Mutating a minibinder against a bacterial adenylate cyclase

The target is a bacterial adenylate cyclase.

Target sequence: MAIEIERKFLLASDAWRSAVTTSTRIAQGYLCTDPERTVRVRLKGDAGFLTIKGKNQGIARAEFEYPVPQADAEAMLALCPNVLDKTRHLLSVGALLWEIDEFHGDNAGLIVAEVELDAVDATFERPGWLGAEVSADPRYYNSALSEKPYCRW

Starting binder: QKINVKADDDVVEVIEAFAEVIIEQAGLNVEYDLEVTQIDDNTFRVDFDVVDVDDDDDDEYDISLIYYQDGGENYAIAKINGEAVILKEKDDQ

Predicted complex (target, then binder):
């Protein structure tokens, strides 16, 4: 099992926008949230995906992912009780790739930056647009935002 | 290492994988025990008891984490000497 190390931040300004190299619209929702059989629909740009995951057996779990037509992904998203809609922006600061998620819909106004690190104590260049760290605040995680979107904070 | 658990063996194996990442990052030749306590259906508190092999063990390594099984995503919020970091299972794309 591969494990990523990340830190999560708010943004203090919009200066990051001029440094973005790639932007992708992402909409996702769950048709089934049962941890023994989750079913996720994701539309990433115009590419649709259906992902099914089973319960962990040790560090392993059954995982199935299928590309699906865009129109089918859109129709399946309409069946989901909650849909997370965001634009993911990519940019580099030094050697590190930053992902900045700009949320839409019920989470409009929320923008969150994440950086992947190679060590828990890694030092990294802090860009001037970086705001407060929210790594320890569960309100900013996908499941919490699905239950209580930003518009209702 | 010895784990004192009040959780499913499958959950414990995932937590051990997260703990190994943390200990390797600390860069110490230490032994440790984990105490896993289930807080909710999908939430587990993990406490680290560092057992020093040498005589210079100290509380400089105050480590804990909360592990979440969250809708097909497994992640932990770790606190290492007051600093928070996120550990999460890499998604196959």

All structures and changes in binding described here were computed, and none was checked by experiment.

The first candidate was D10Q/E13S/L87N. Binder D10 lay along target N56, Q57 and G58, hydrogen bonding to the G58 backbone, while E13 touched target G58 and L87 sat against target I3 and I5. The combination was predicted to destabilize the complex severely. Q10 lost the hydrogen bond, S13 still met G58, and N87 kept only I3. A polar amide probably suits those isoleucines poorly, though no mutation was tested alone. The starting design remained the parent.

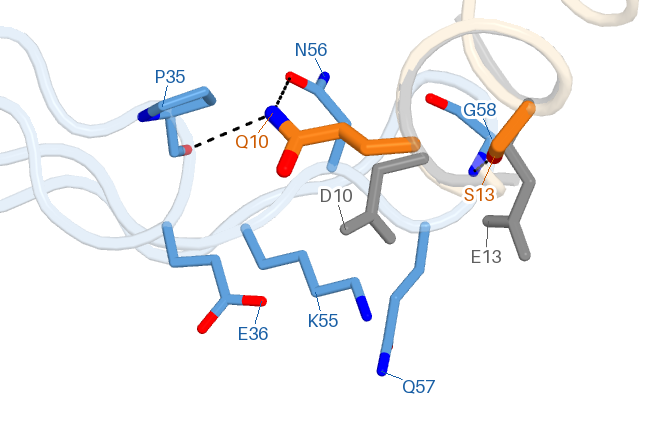
D10Q and E13S near target K55 to G58, with the old binder overlaid on the new pose, old side chains gray, new ones orange and target residues blue. Each close-up shows one of several predicted models, with close polar atoms joined by dashes; only those that persist from model to model count as bonds in the text.

F18L changed a residue in the binder's first helix that rested on target M1 and I3. Predicted binding stayed about the same, and the parent was kept. Leucine only grazed I3, suggesting that the ring was not essential.

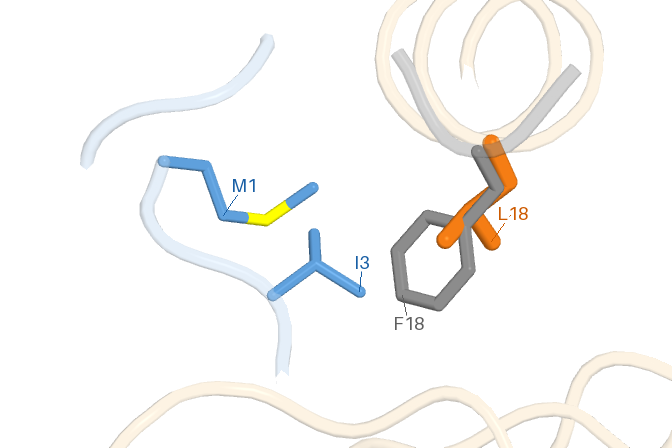
F18L beside target M1 and I3.

Next came E13K/D70S/Y75F. Binder E13 touched target G58, D70 hydrogen bonded to target S143, and Y75 lay against target Y141. Together they made little difference to predicted stability and were dropped. S70 lost its hydrogen bond, but K13 and F75 kept their partners, so the tyrosine hydroxyl seemed dispensable.

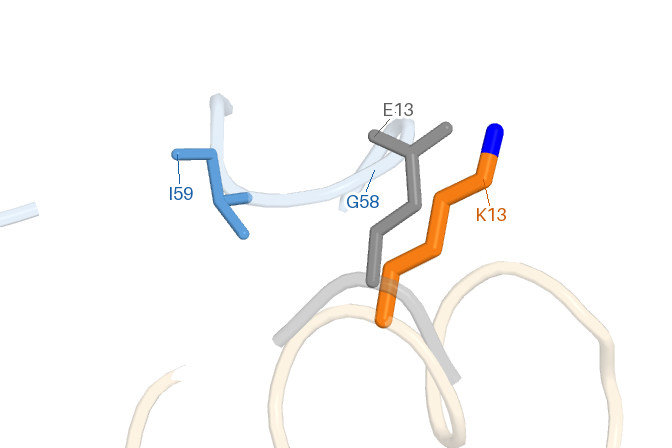
E13K with target G58 and I59.

Q93R altered the binder's last residue, which brushed target R40, R42, K44 and E65. No real change in binding was predicted. Arginine found no lasting partner, and there had probably been little to lose.

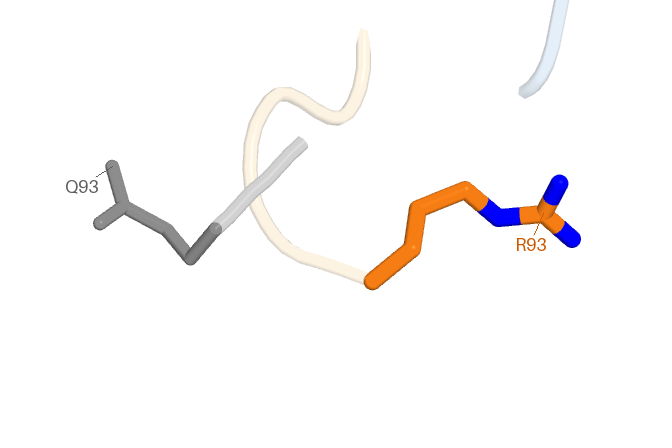
Q93R with the old binder overlaid on the new pose and no target residue near enough to draw.

Q25S changed a helix residue that contacted target I5, A119 and V120. This was predicted to improve binding. Serine stayed against A119 and hydrogen bonded to the V120 backbone, plausibly because its short side chain held a hydroxyl at the right distance. Elsewhere, binder E73 and Q93 gained hydrogen bonds to target N142 and R42, respectively. This candidate became the parent.

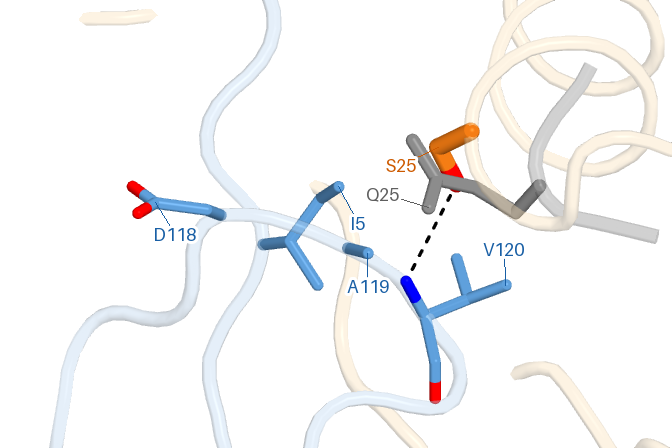
Q25S among target I5, D118, A119 and V120.

E73R replaced the binder glutamate now bonded to target N142. The complex was predicted to be about as stable as before, so the parent stayed. Arginine lost that bond and sat near the like charge of target R40; the contacts do not explain why this cost so little.

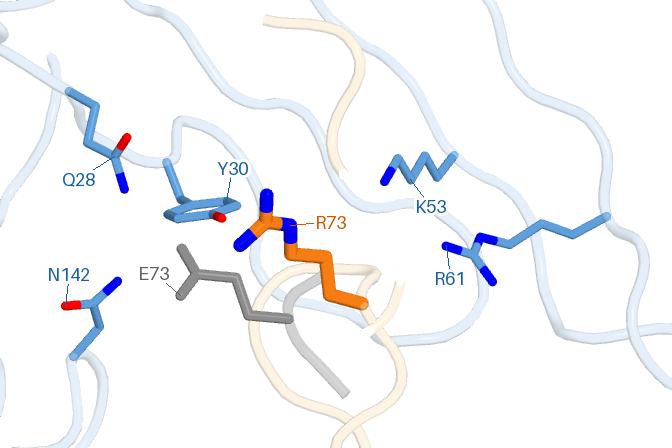
E73R with target Y30, K53, R61 and N142.

In F18Y/V21A/Y68T, the original binder residues touched target I3 (F18), I3 and I5 (V21) and, faintly, P138 (Y68). The set was predicted to impair binding and was discarded. Y18 reached both M1 and I3, but A21 lost I5 and T68 had no stable contact. Trimming hydrophobic surface at 21 or 68 was a plausible cause.

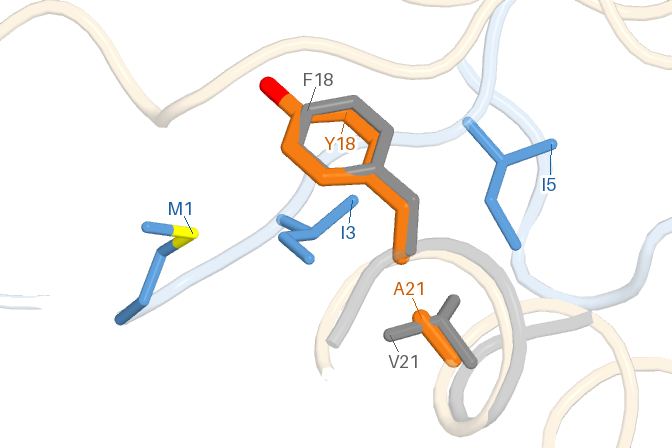
F18Y and V21A facing target M1, I3 and I5.

F18Y/I77V/I80V paired the same tyrosine with changes at binder I77, which lay on target A136 and Y141, and I80, which lay on target V120. Predicted binding was essentially unchanged, as was the parent. Y18 again reached M1 and I3, V77 lost Y141, and V80 kept V120. Tolerance of Y18 here pointed toward V21A or Y68T as the earlier problem.

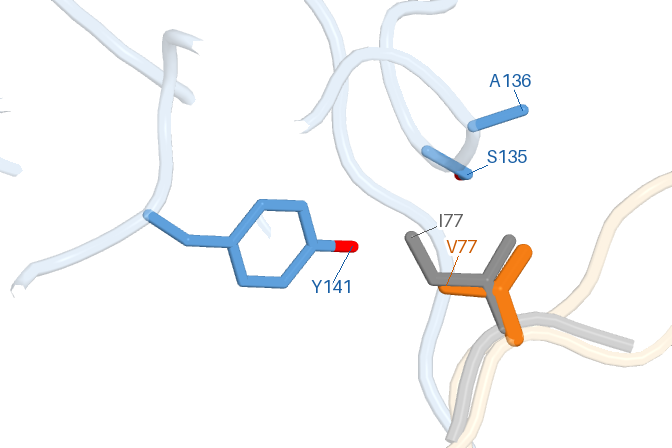
I77V near target S135, A136 and Y141.

Y75W enlarged the binder ring resting on target Y141. It was predicted to be neutral and was not kept. Tryptophan held Y141 and added target P138, so the site apparently had room for a larger ring without rewarding it.

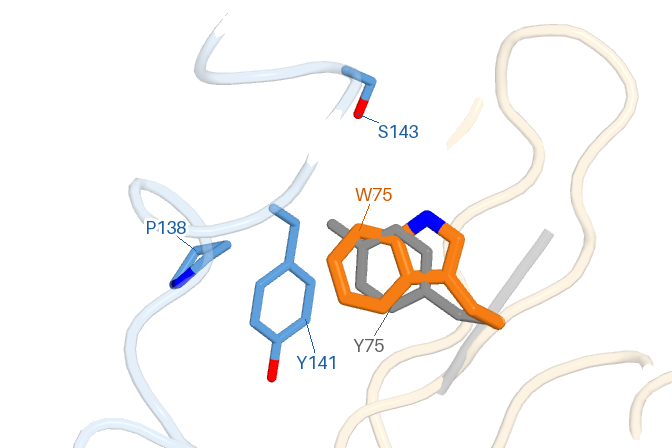
Y75W with target P138, Y141 and S143.

A17M lengthened a helix residue that only skimmed target M1, I3 and I59. Predicted stability hardly moved, and the parent stood. Methionine settled against these hydrophobic residues, but binder V21 lost target I5, perhaps offsetting the gain.

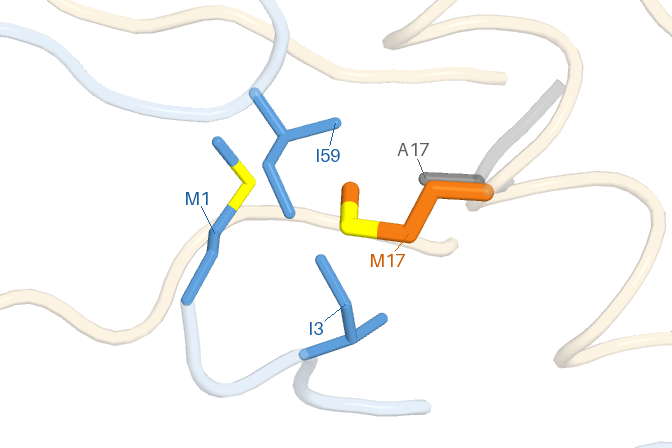
A17M among target M1, I3 and I59.

D8E extended a binder loop residue then in marginal contact with target K55. Binding was predicted to be much the same, so it was left out. Glutamate formed a salt bridge with K55, but such pairs often gain little when they compete with water.

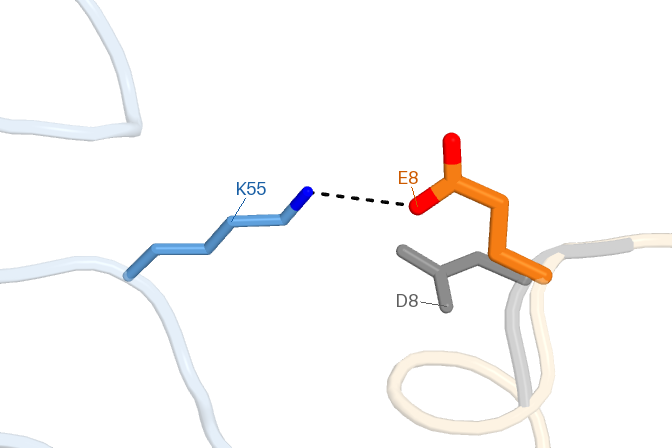
D8E and target K55.

The next candidate was V14I/G71S/K88E. Binder V14 touched target M1 and N56, and the G71 backbone bonded to target R61. K88 paired its backbone with target E4 and formed a salt bridge with target E6. The predicted effect was negligible, and none was retained. I14 shifted toward target G58 and I59, and S71 bonded to the target T33 backbone. E88 faced the like charge of E6 but kept its backbone pairing, which may matter more than the charge.

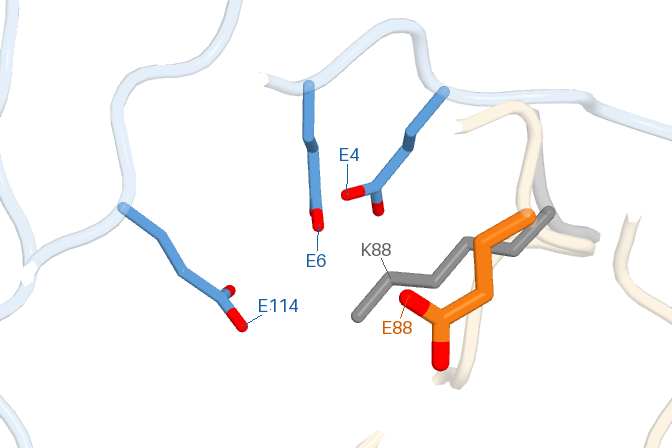
K88E beside target E4, E6 and E114.

S25A/Y75N/Q93M changed binder S25, bonded to the target V120 backbone; Y75, against target Y141; and Q93, which contacted target R42, F49 and E65. A large loss of binding was predicted, and the parent was kept. A25 made a backbone bond to V120, N75 had no steady partner, and M93 only grazed E65. Since phenylalanine and tryptophan had been tolerated at 75, losing the ring was a reasonable suspect, although it was not isolated.

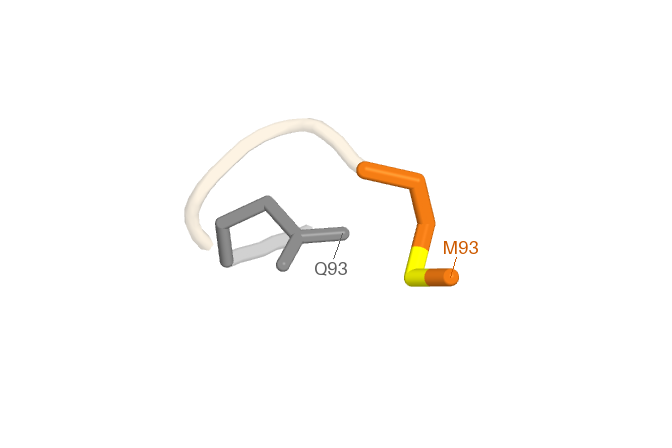
Q93M with the old binder overlaid on the new pose and no target residue within drawing range.

G71L added a side chain to the binder loop glycine whose backbone bonded to target R61. It left predicted binding level and was not adopted. Leucine lay on target Y30 and T33, with its backbone now bonded to Y30. Binder D10 and V14 lost target N56, possibly cancelling the benefit.

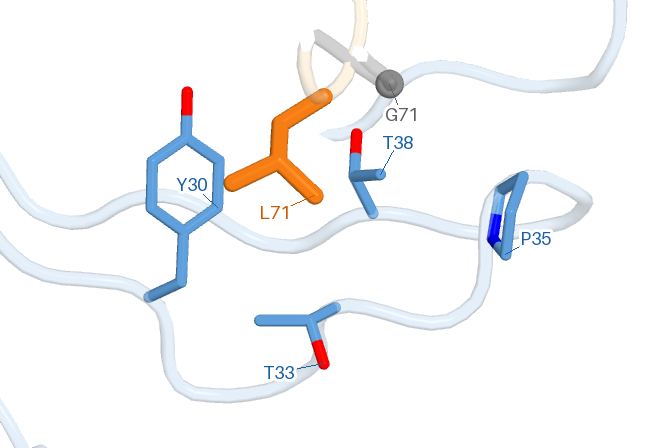
G71L near target Y30, T33, P35 and T38.

D10Y/V85Y/K90H involved binder D10 on target N56 to G58, V85 on target V120, and K90 on target A2 and E4. The predictions showed no clear change, so the parent remained. Y10 spread to target I59, A60 and R61, Y85 added target I5, R7 and L117, and H90 hydrogen bonded to E4. Contacts alone do not explain why this broader interface brought no gain.

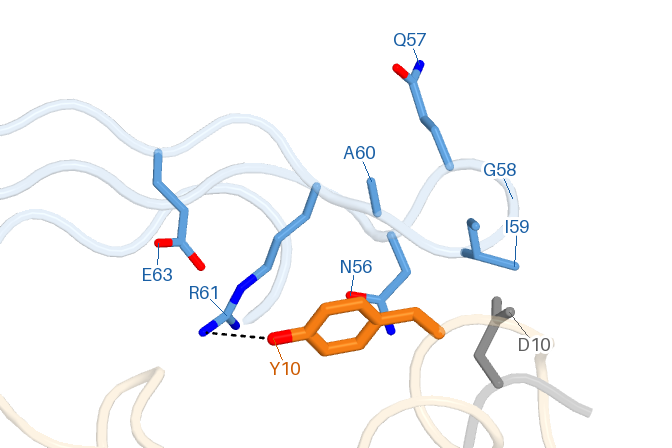
D10Y along target N56 to R61.

S25T added a methyl group to the binder serine that touched target A119 and bonded to the V120 backbone. Predicted stability matched the parent's, and serine was retained. Threonine preserved both interactions and also reached target I5, consistent with a short hydroxyl side chain suiting this spot.

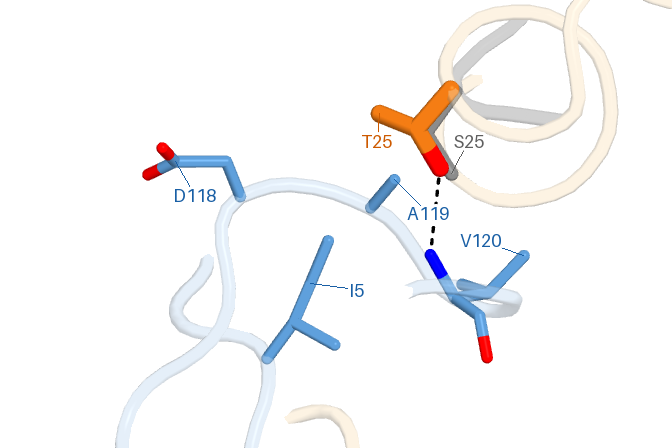
S25T among target I5, D118, A119 and V120.

In E35T/G71Y/N74R, binder E35 had no regular target contact, the G71 backbone bonded to target R61, and N74 hydrogen bonded to target N56. These mutations were predicted to stabilize the complex and were carried into the new parent. Y71 bonded through its backbone to target Y30 and lay against Y30, T33, S143, S146 and E147, reaching a helix that leucine had not. R74 kept the N56 bond and added one to the target I59 backbone, despite lying against positively charged R61. T35 stayed out of contact. The wider reach of Y71 and R74 probably helped, but their shares could not be separated.

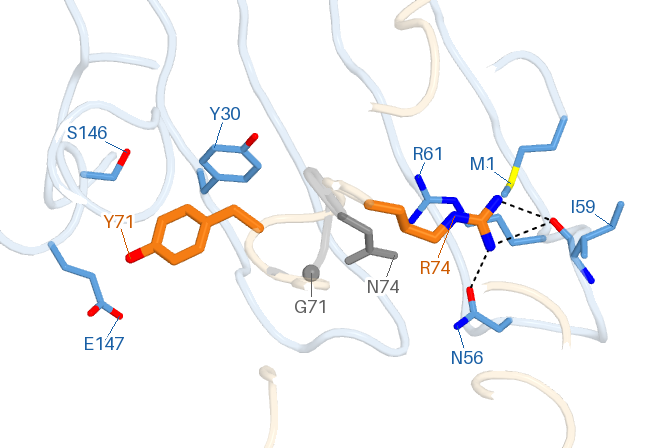
G71Y and N74R with target Y30, N56, I59, R61, S146 and E147.

V11T/S25W/R74S changed binder V11, which brushed target N56; S25, at target A119 and V120; and R74, at target N56, I59 and R61. This combination was predicted to impair binding and was set aside. W25 covered target I5 and L117 to V120, with new backbone hydrogen bonds, whereas T11 and S74 made no persistent contacts. Losing the arginine's interactions may have outweighed the added surface, though tryptophan could also have been a poor fit.

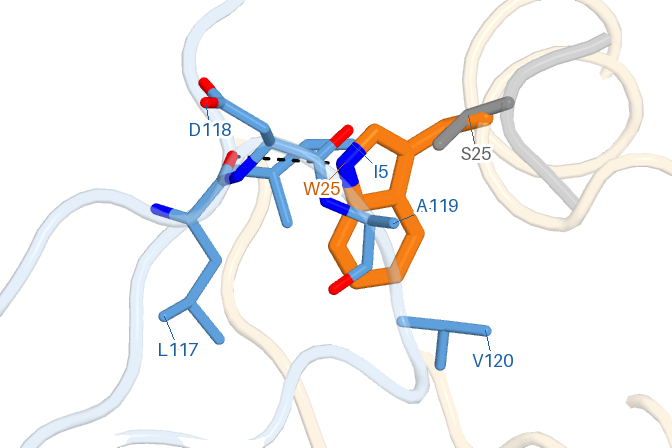
S25W against target I5 and L117 to V120.

The best design overall carried Q25S/E35T/G71Y/N74R. It had a confidently modelled interface and was predicted to bind better than the start.

Final binder: QKINVKADDDVVEVIEAFAEVIIESAGLNVEYDLTVTQIDDNTFRVDFDVVDVDDDDDDEYDISLIYYQDYGERYAIAKINGEAVILKEKDDQ

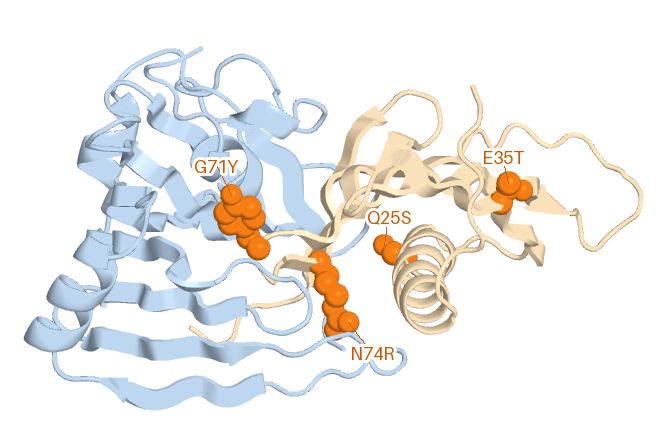
The final complex, with the target pale blue, the binder pale orange and the mutated side chains as orange spheres.

For this target, the predictions favor a binder strand whose positions 86, 88 and 90 pair their backbones with target E6, E4 and A2, supported by hydrophobic side chains at binder 18, 21 and 87 over target M1, I3 and I5. They favor serine or threonine at 25, bonding to the target V120 backbone, and an aromatic ring at 75 against target Y141. Tyrosine at 71, spanning target Y30 and the S143 to E147 helix, was favored together with arginine at 74 along target N56 to R61.

The changes to avoid are small or polar replacements at binder 21, 68, 75 and 87 and a short side chain at 74, although each appeared only alongside other mutations. Charge changes at 13, 73, 88 and 93 had little predicted effect, and added bulk alone did not reliably improve predicted binding.